# Editing a minibinder against a DUF4298 protein

The starting design was an 88-residue minibinder set against a largely helical surface of a DUF4298 domain-containing protein from Pseudomonadota. All structures and binding effects described here were computed, not measured.

Target sequence: MNITPEQAQRRIDEIQALYRRWLDLLPALEDAQAQWRQAADIMAELDRFYATEYMPYCNAVSDGLPVSLHTQGEYSVLSEDALFNAFGDHYRIAWQWLRLATAALDPDNRA

Starting binder sequence: MSKEELLKVFEENLVEEKKFIEELKEEVPEESKPYLEFILGFLDKYLEMARRSDDKRVIRRAFRLVERVVRKAAKKFGRKIEFGRRLR

Backbone model:
Amino acid sequence: MNITPEQAQRRIDEIQALYRRWLDLLPALEDAQAQWRQAADIMAELDRFYATEYMPYCNAVSDGLPVSLHTQGEYSVLSEDALFNAFGDHYRIAWQWLRLATAALDPDNRA
Amino acid sequence: MSKEELLKVFEENLVEEKKFIEELKEEVPEESKPYLEFILGFLDKYLEMARRSDDKRVIRRAFRLVERVVRKAAKKFGRKIEFGRRLR
């Protein structure tokens, strides 16, 4: 096998660049995990509200409760879809994390 | 209708709606099955919310939301569902 200095240098530089890209990604990946833990706390509170309070608040607003449903561009939490979609998105992303983690740890998935 | 009559209609329709989702789950790609599993669990949540309530408006809203959710699932996969009894 003939490895020239030029071929070796090119391959080493290529690998070095990939390693730098990994090092740049690592803090962001760890931060995403921290944010995911924060999302779990938020979703737990939204779930408690939805299970026991959502319907009564919808009824109260329909009956003329004098509150503002103004938002900053997102749908109201009293809309038909906002919280349902949030729960669905959370479930979907949880499954995506599981699939990605399983793929990374399972040696058979590298074949 | 009484609360008991409303819940009976709800429960009867839910049997058919869950069967529809279960059948759909067997026909979709593996990547789509978690969405339908989420739907099935959420249908049970609406029934529980209805059962706990003494307010018939809550029961009627839960019933309508079940239909909305099932219709969204059907549309997502190009299928049509005809609901059974409707609440007036």

The binder met the target mainly through its second and third helices. Along helix 2, P34, F38, I39, F42, Y46 and M49 covered a hydrophobic stretch running from the target's W95 past F84 to Y50 and M55. Helix 3 lay over the target's M55 and N59 at one end and its acidic E80 and D81 at the other.

## 1. R57N

Binder R57, in helix 3, rested against target N59 and formed a salt bridge with target D63. With R57N, predicted binding came out weaker than for the starting design.

The asparagine only grazed N59, and the salt bridge was gone. Binder R61 gained a hydrogen bond to target S62, while binder D55 lost its bond to N59. Reaching D63 probably takes a long, positive side chain. R57 was retained.

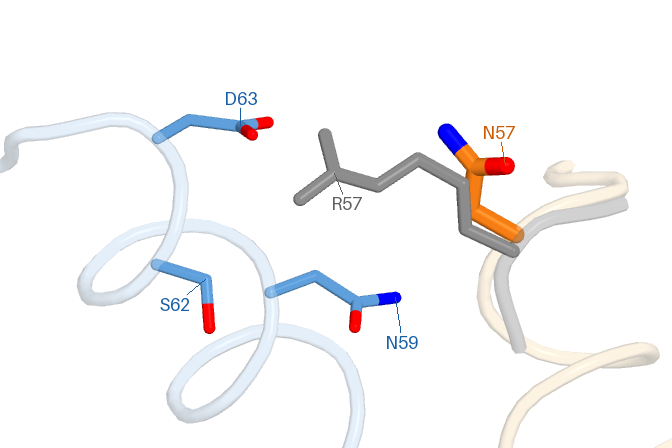
R57N beside target N59, S62 and D63, with the old side chain gray, the new one orange and the target's residues blue. Only one of the repeated predictions is pictured each time, with dashes for its possible hydrogen bonds; the discussion ignores those that don't recur across predictions.

## 2. E37K/D55N/R68L

Binder E37 brushed the target's Y91 and W95, D55 hydrogen-bonded to its N59 from a loop, and R68 formed salt bridges with its E80 and D81. The E37K/D55N/R68L variant was predicted to be a far worse binder than the starting design.

No reliable bound structure emerged, and the edits were dropped. Putting leucine against an acidic patch is a plausible cause, but no edit was tested alone.

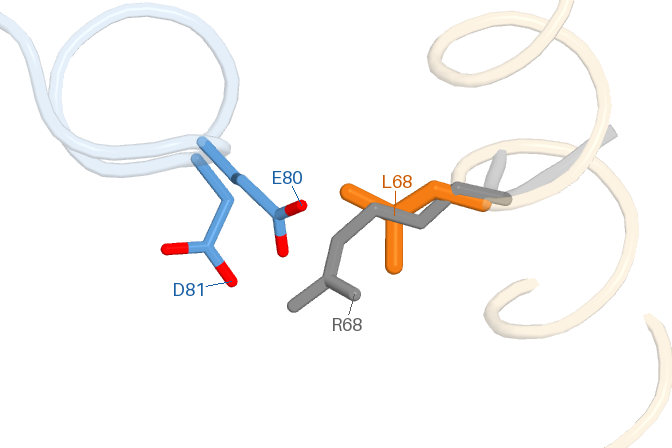
R68L with target E80 and D81.

## 3. Y46K

Binder Y46, in helix 2, both leaned on and hydrogen-bonded to target Y50. The Y46K form was expected to grip the target far less tightly.

Its position on the target could not be modelled with confidence. Lysine presumably could not replace the ring's broad surface, and it brought a charge into hydrophobic surroundings. Y46 stayed.

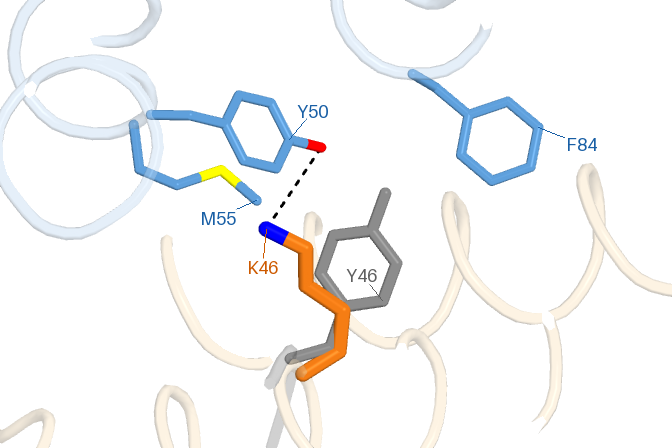
Y46K with target Y50, M55 and F84.

## 4. P34D

Binder P34 sat against target W95, early in helix 2. P34D was computed to be roughly neutral for binding.

The aspartate still touched W95 and added a salt bridge to target R99, but binder I39 lost contact with target F84, and binder D55 with target N59. A bridge at the edge of an interface competes with water and may have been worth little. The edit was not kept.

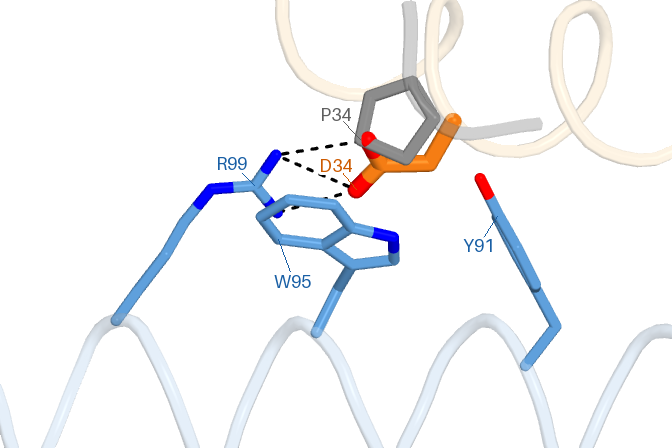
P34D with target Y91, W95 and R99.

## 5. V58S

Binder V58, in helix 3, packed against target M55. With V58S, predicted binding came out stronger than for the starting design.

Serine preserved that contact and added a hydrogen bond to target N59, as did neighbouring binder R57. A small hydroxyl-bearing side chain seems to suit a spot where a hydrophobic residue adjoins a polar one. This became the best design so far.

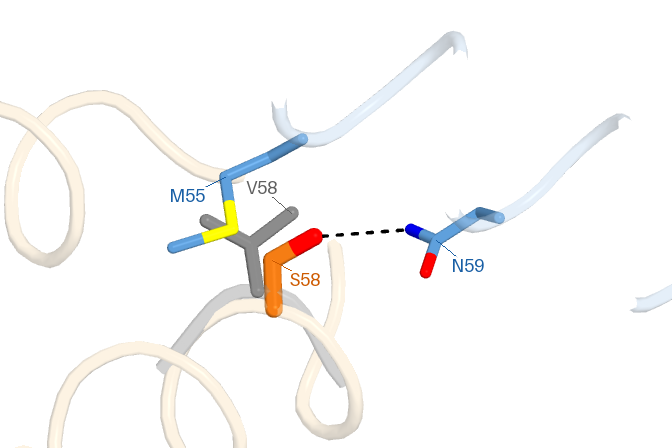
V58S with target M55 and N59.

## 6. M49L/R57Q/R61E

Binder M49 lay against the target's Y50, A51 and M55. R57 engaged the target's N59 and D63, while R61 touched its M55 and C58 and hydrogen-bonded to its N59. The M49L/R57Q/R61E variant was modelled as a far worse binder than the best design so far.

No dependable complex was obtained, and the edits were discarded. Replacing both arginines, one with an acid, may have left the binder poorly matched to the region around D63, though the leucine could also have contributed.

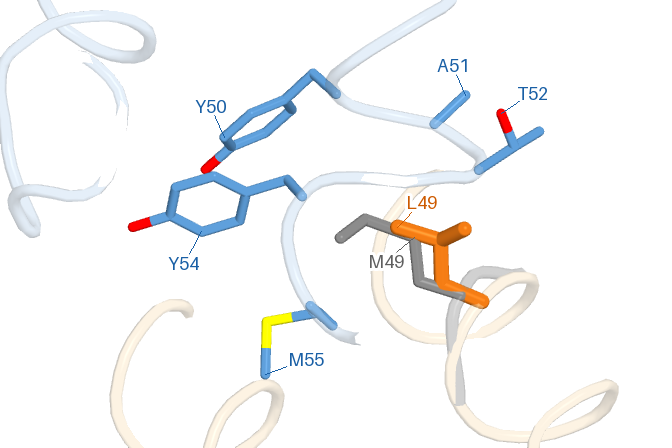
M49L with target Y50, A51, T52, Y54 and M55.

## 7. F42L

Binder F42, midway along helix 2, nestled among the target's aromatic Y50, F84 and F87. The F42L form was predicted to hold the target much less tightly.

Of these, leucine reached only F84. Binder M49 also lost target Y50, and binder R52 and D55 lost their hydrogen bonds to the target. Leucine is hydrophobic but was probably too short to span the cluster. It was not adopted.

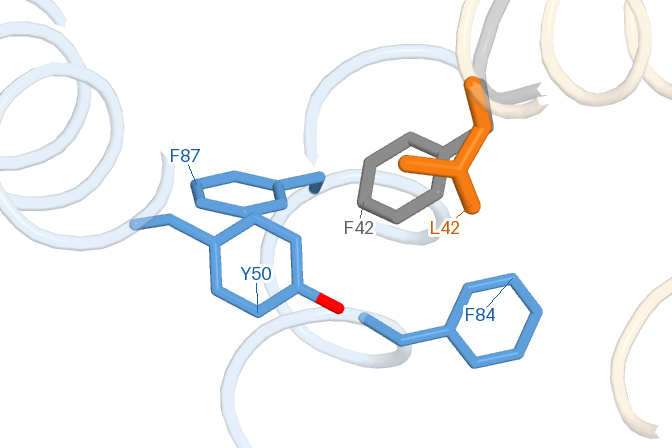
F42L with target Y50, F84 and F87.

## 8. F42M

The same binder phenylalanine, lying among target Y50, F84 and F87, was next changed to methionine. F42M was a predicted gain for binding.

Methionine maintained contact with the whole cluster. Its unbranched, flexible chain reaches farther than leucine and may settle between the rings more easily than rigid phenylalanine, although the contacts alone did not explain the gain. F42M joined V58S in the best design so far.

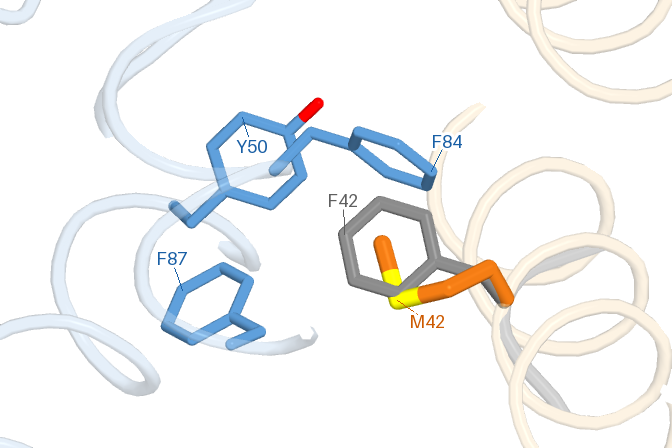
F42M with target Y50, F84 and F87.

## 9. E22R

Binder E22, in helix 1, had no lasting contact with the target. With E22R, computed binding was about equal to that of the best design so far.

Arginine found no partner either, so the charge reversal was probably too remote to matter. It was set aside.

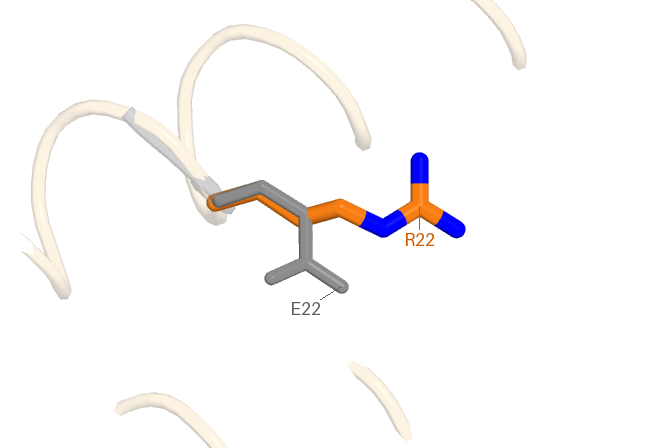
E22R, with no target residue near enough to draw.

## 10. P34E/F38W/R57F

Binder P34 touched the target's W95, F38 lay on its F84, F87, G88 and Y91, and R57 engaged its N59 and D63. The P34E/F38W/R57F variant was expected to bind far worse than the best design so far.

Glutamate bridged to target R99 and tryptophan kept F38's partners, but F57 lost the bridge to D63 and scarcely met N59. Binder I39 and M42 lost target F84 and F87, respectively. Removing R57 may have hurt, as in variant 1, and the larger ring at 38 may have displaced its neighbours, but the effects could not be separated. None of the edits was kept.

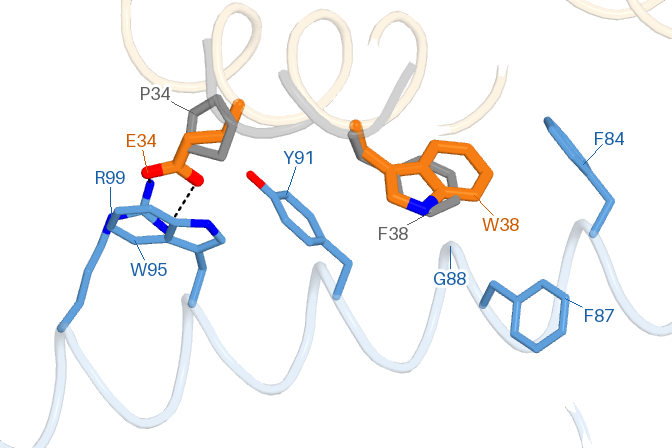
F38W and P34E with target F84, F87, G88, Y91, W95 and R99.

## 11. I59V

Binder I59, in helix 3, made no steady target contact. The I59V form was predicted to grip about as tightly as the best design so far.

Valine likewise stayed clear of the target, so trimming a methyl group apparently mattered little. The best design so far was unchanged.

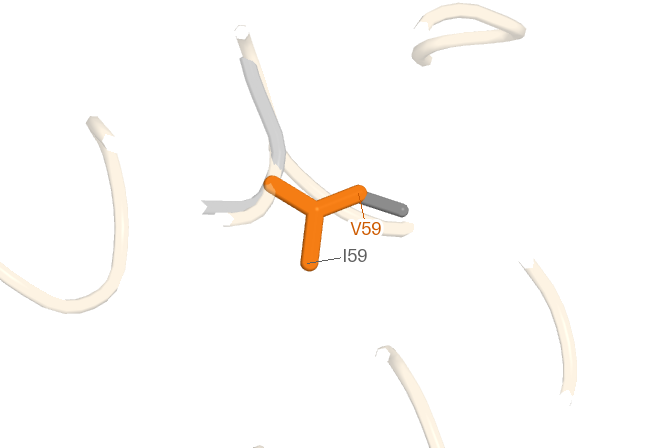
I59V, with no target residue close enough to show.

## 12. D55E/I59V/V69A

Binder D55 hydrogen-bonded to target N59, binder I59 lay off the interface, and binder V69 touched target F84. Together, D55E/I59V/V69A were a computed gain for binding.

Alanine still met F84, and binder R52 now rested on target T52. E55 only skimmed N59, and binder R57 lost its hydrogen bond there. Since I59V alone had been neutral, the other edits are likelier contributors. A smaller residue at 69 may have let helix 3 sit closer, but the contacts did not settle this. All three edits entered the best design so far.

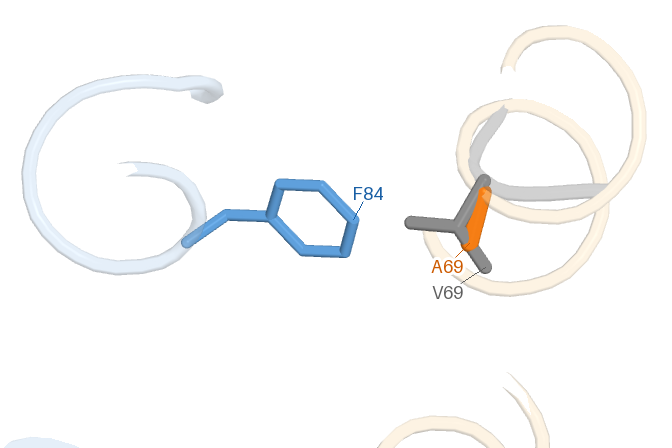
V69A with target F84.

## 13. S32D/E48N/V66A

Binder S32 and E48, in helix 2, and V66, in helix 3, had no persistent target partners. With S32D/E48N/V66A, predicted binding came out about level with the best design so far.

The replacements also stayed off the target. Binder M42 lost its contact with target Y50, apparently at little net cost. The edits were not carried forward.

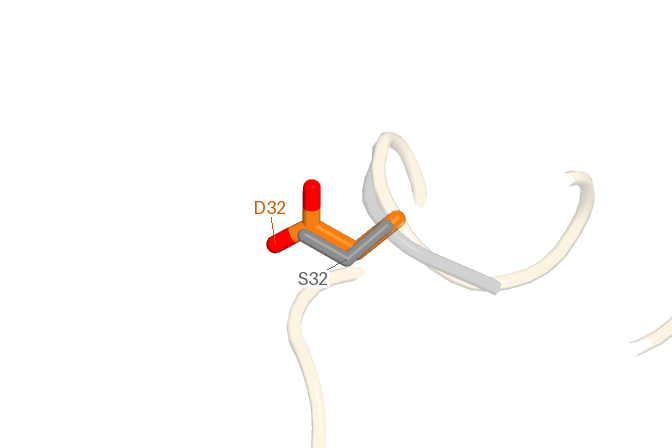
S32D, with no target residue within drawing range.

## 14. K56P

Binder K56, at the start of helix 3, did not steadily touch the target. The K56P variant was modelled to be about as good a binder as the best design so far.

Proline made no contact either and was probably tolerated because a helix's first turn can accommodate it. K56 remained.

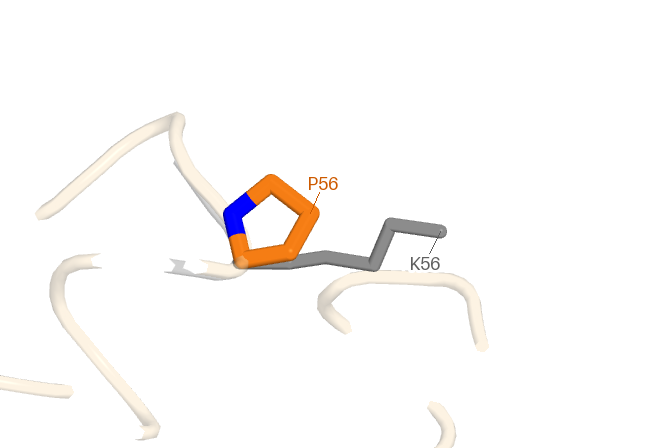
K56P, with no target residue nearby to draw.

## 15. S58Y

Binder S58 touched target M55 and hydrogen-bonded to target N59. The S58Y form was expected to grip the target less tightly.

Tyrosine spread across the target's M55, P56 and N59 but made no hydrogen bond. Like the original valine, it lacked a hydroxyl close to the backbone, which suggests that this bond mattered more than added surface. Serine was retained.

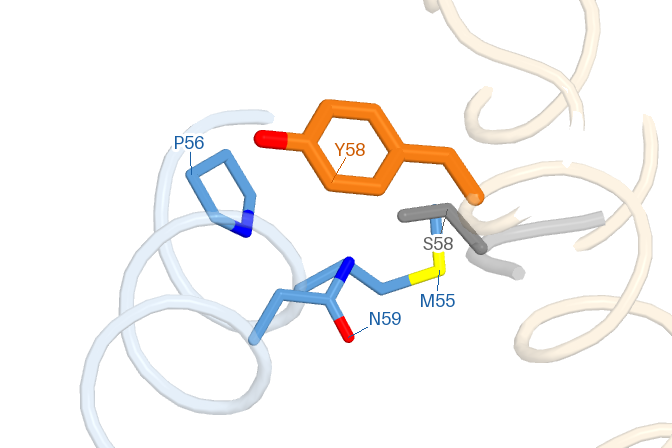
S58Y with target M55, P56 and N59.

## 16. L36P/F63Y/E82P

Binder L36 in helix 2, F63 in helix 3 and E82 in a loop all lacked steady target contacts. L36P/F63Y/E82P was predicted to be roughly neutral for binding.

The new residues remained off the interface, which probably explains the small effect, though binder P34 picked up a contact with target Y91. The edits were left out.

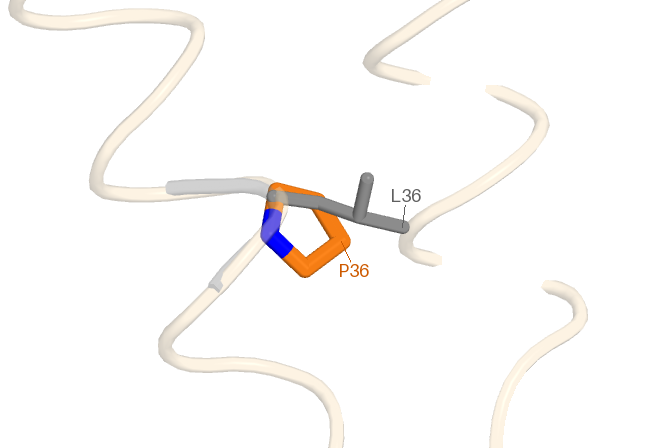
L36P, with no target residue close enough to draw.

## 17. E48N

Binder E48, in helix 2, had no regular partner on the target. With E48N alone, computed binding was about equal to that of the best design so far.

Asparagine made no contact either, suggesting that this charge was unimportant to the interface. The edit was not kept.

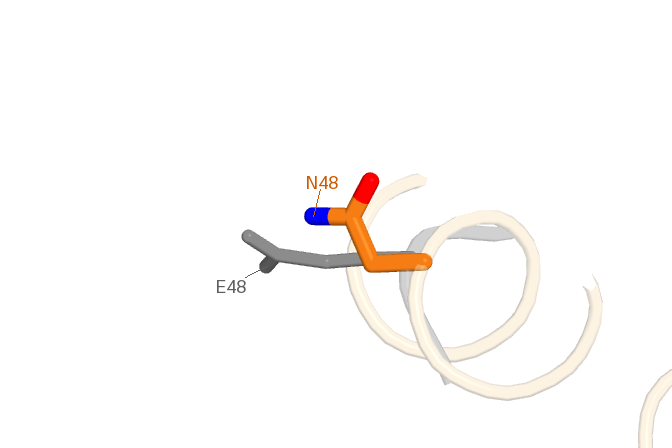
E48N, with no target residue near enough to show.

## The final design

The best design overall was variant 12, carrying F42M/D55E/S58/I59V/A69 as its changed positions, the last two helix 3 contacts having come from V58S and V69A. It was predicted to bind far better than the starting design, with a confidently modelled interface.

Final binder sequence: MSKEELLKVFEENLVEEKKFIEELKEEVPEESKPYLEFILGMLDKYLEMARRSDEKRSVRRAFRLVERAVRKAAKKFGRKIEFGRRLR

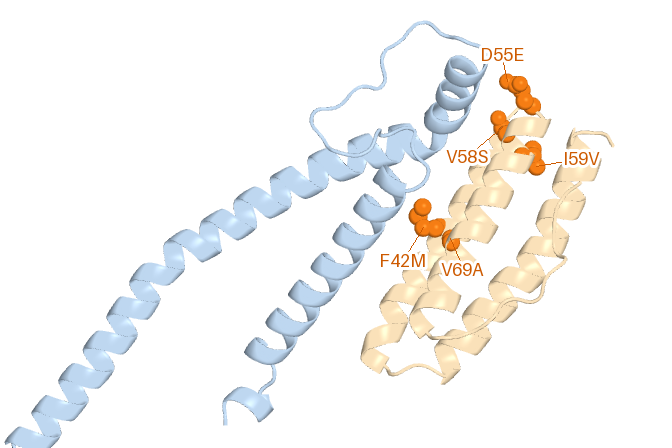
The whole final complex, with the target pale blue, the binder pale orange and the side chains that differ from the start as orange spheres.

## What this target wants

The predictions favored a hydrophobic helix 2 face over the target's aromatic residues. Binder F38 covered target F84, F87, G88 and Y91, while binder Y46 and M49 lay on target Y50, with tyrosine far preferable to lysine at 46. Position 42 needed hydrophobic reach: methionine did best, phenylalanine next and leucine far worse.

Around target N59 and D63, they favored a small hydrogen-bonding serine at binder position 58 and arginine at 57. Binder R61 also bonded to N59, K45 paired with target D47, and R68 and K72 met target E80 and D81, although none of these was tested singly. Alanine sufficed at binder position 69, beside target F84.

The predictions argued against shortening the side chain at binder position 42 to leucine, putting lysine at 46 or a bulky ring at 58, or giving up the salt bridge to target D63. Adding a bridge to target R99, or editing only positions away from the interface, brought no clear predicted benefit.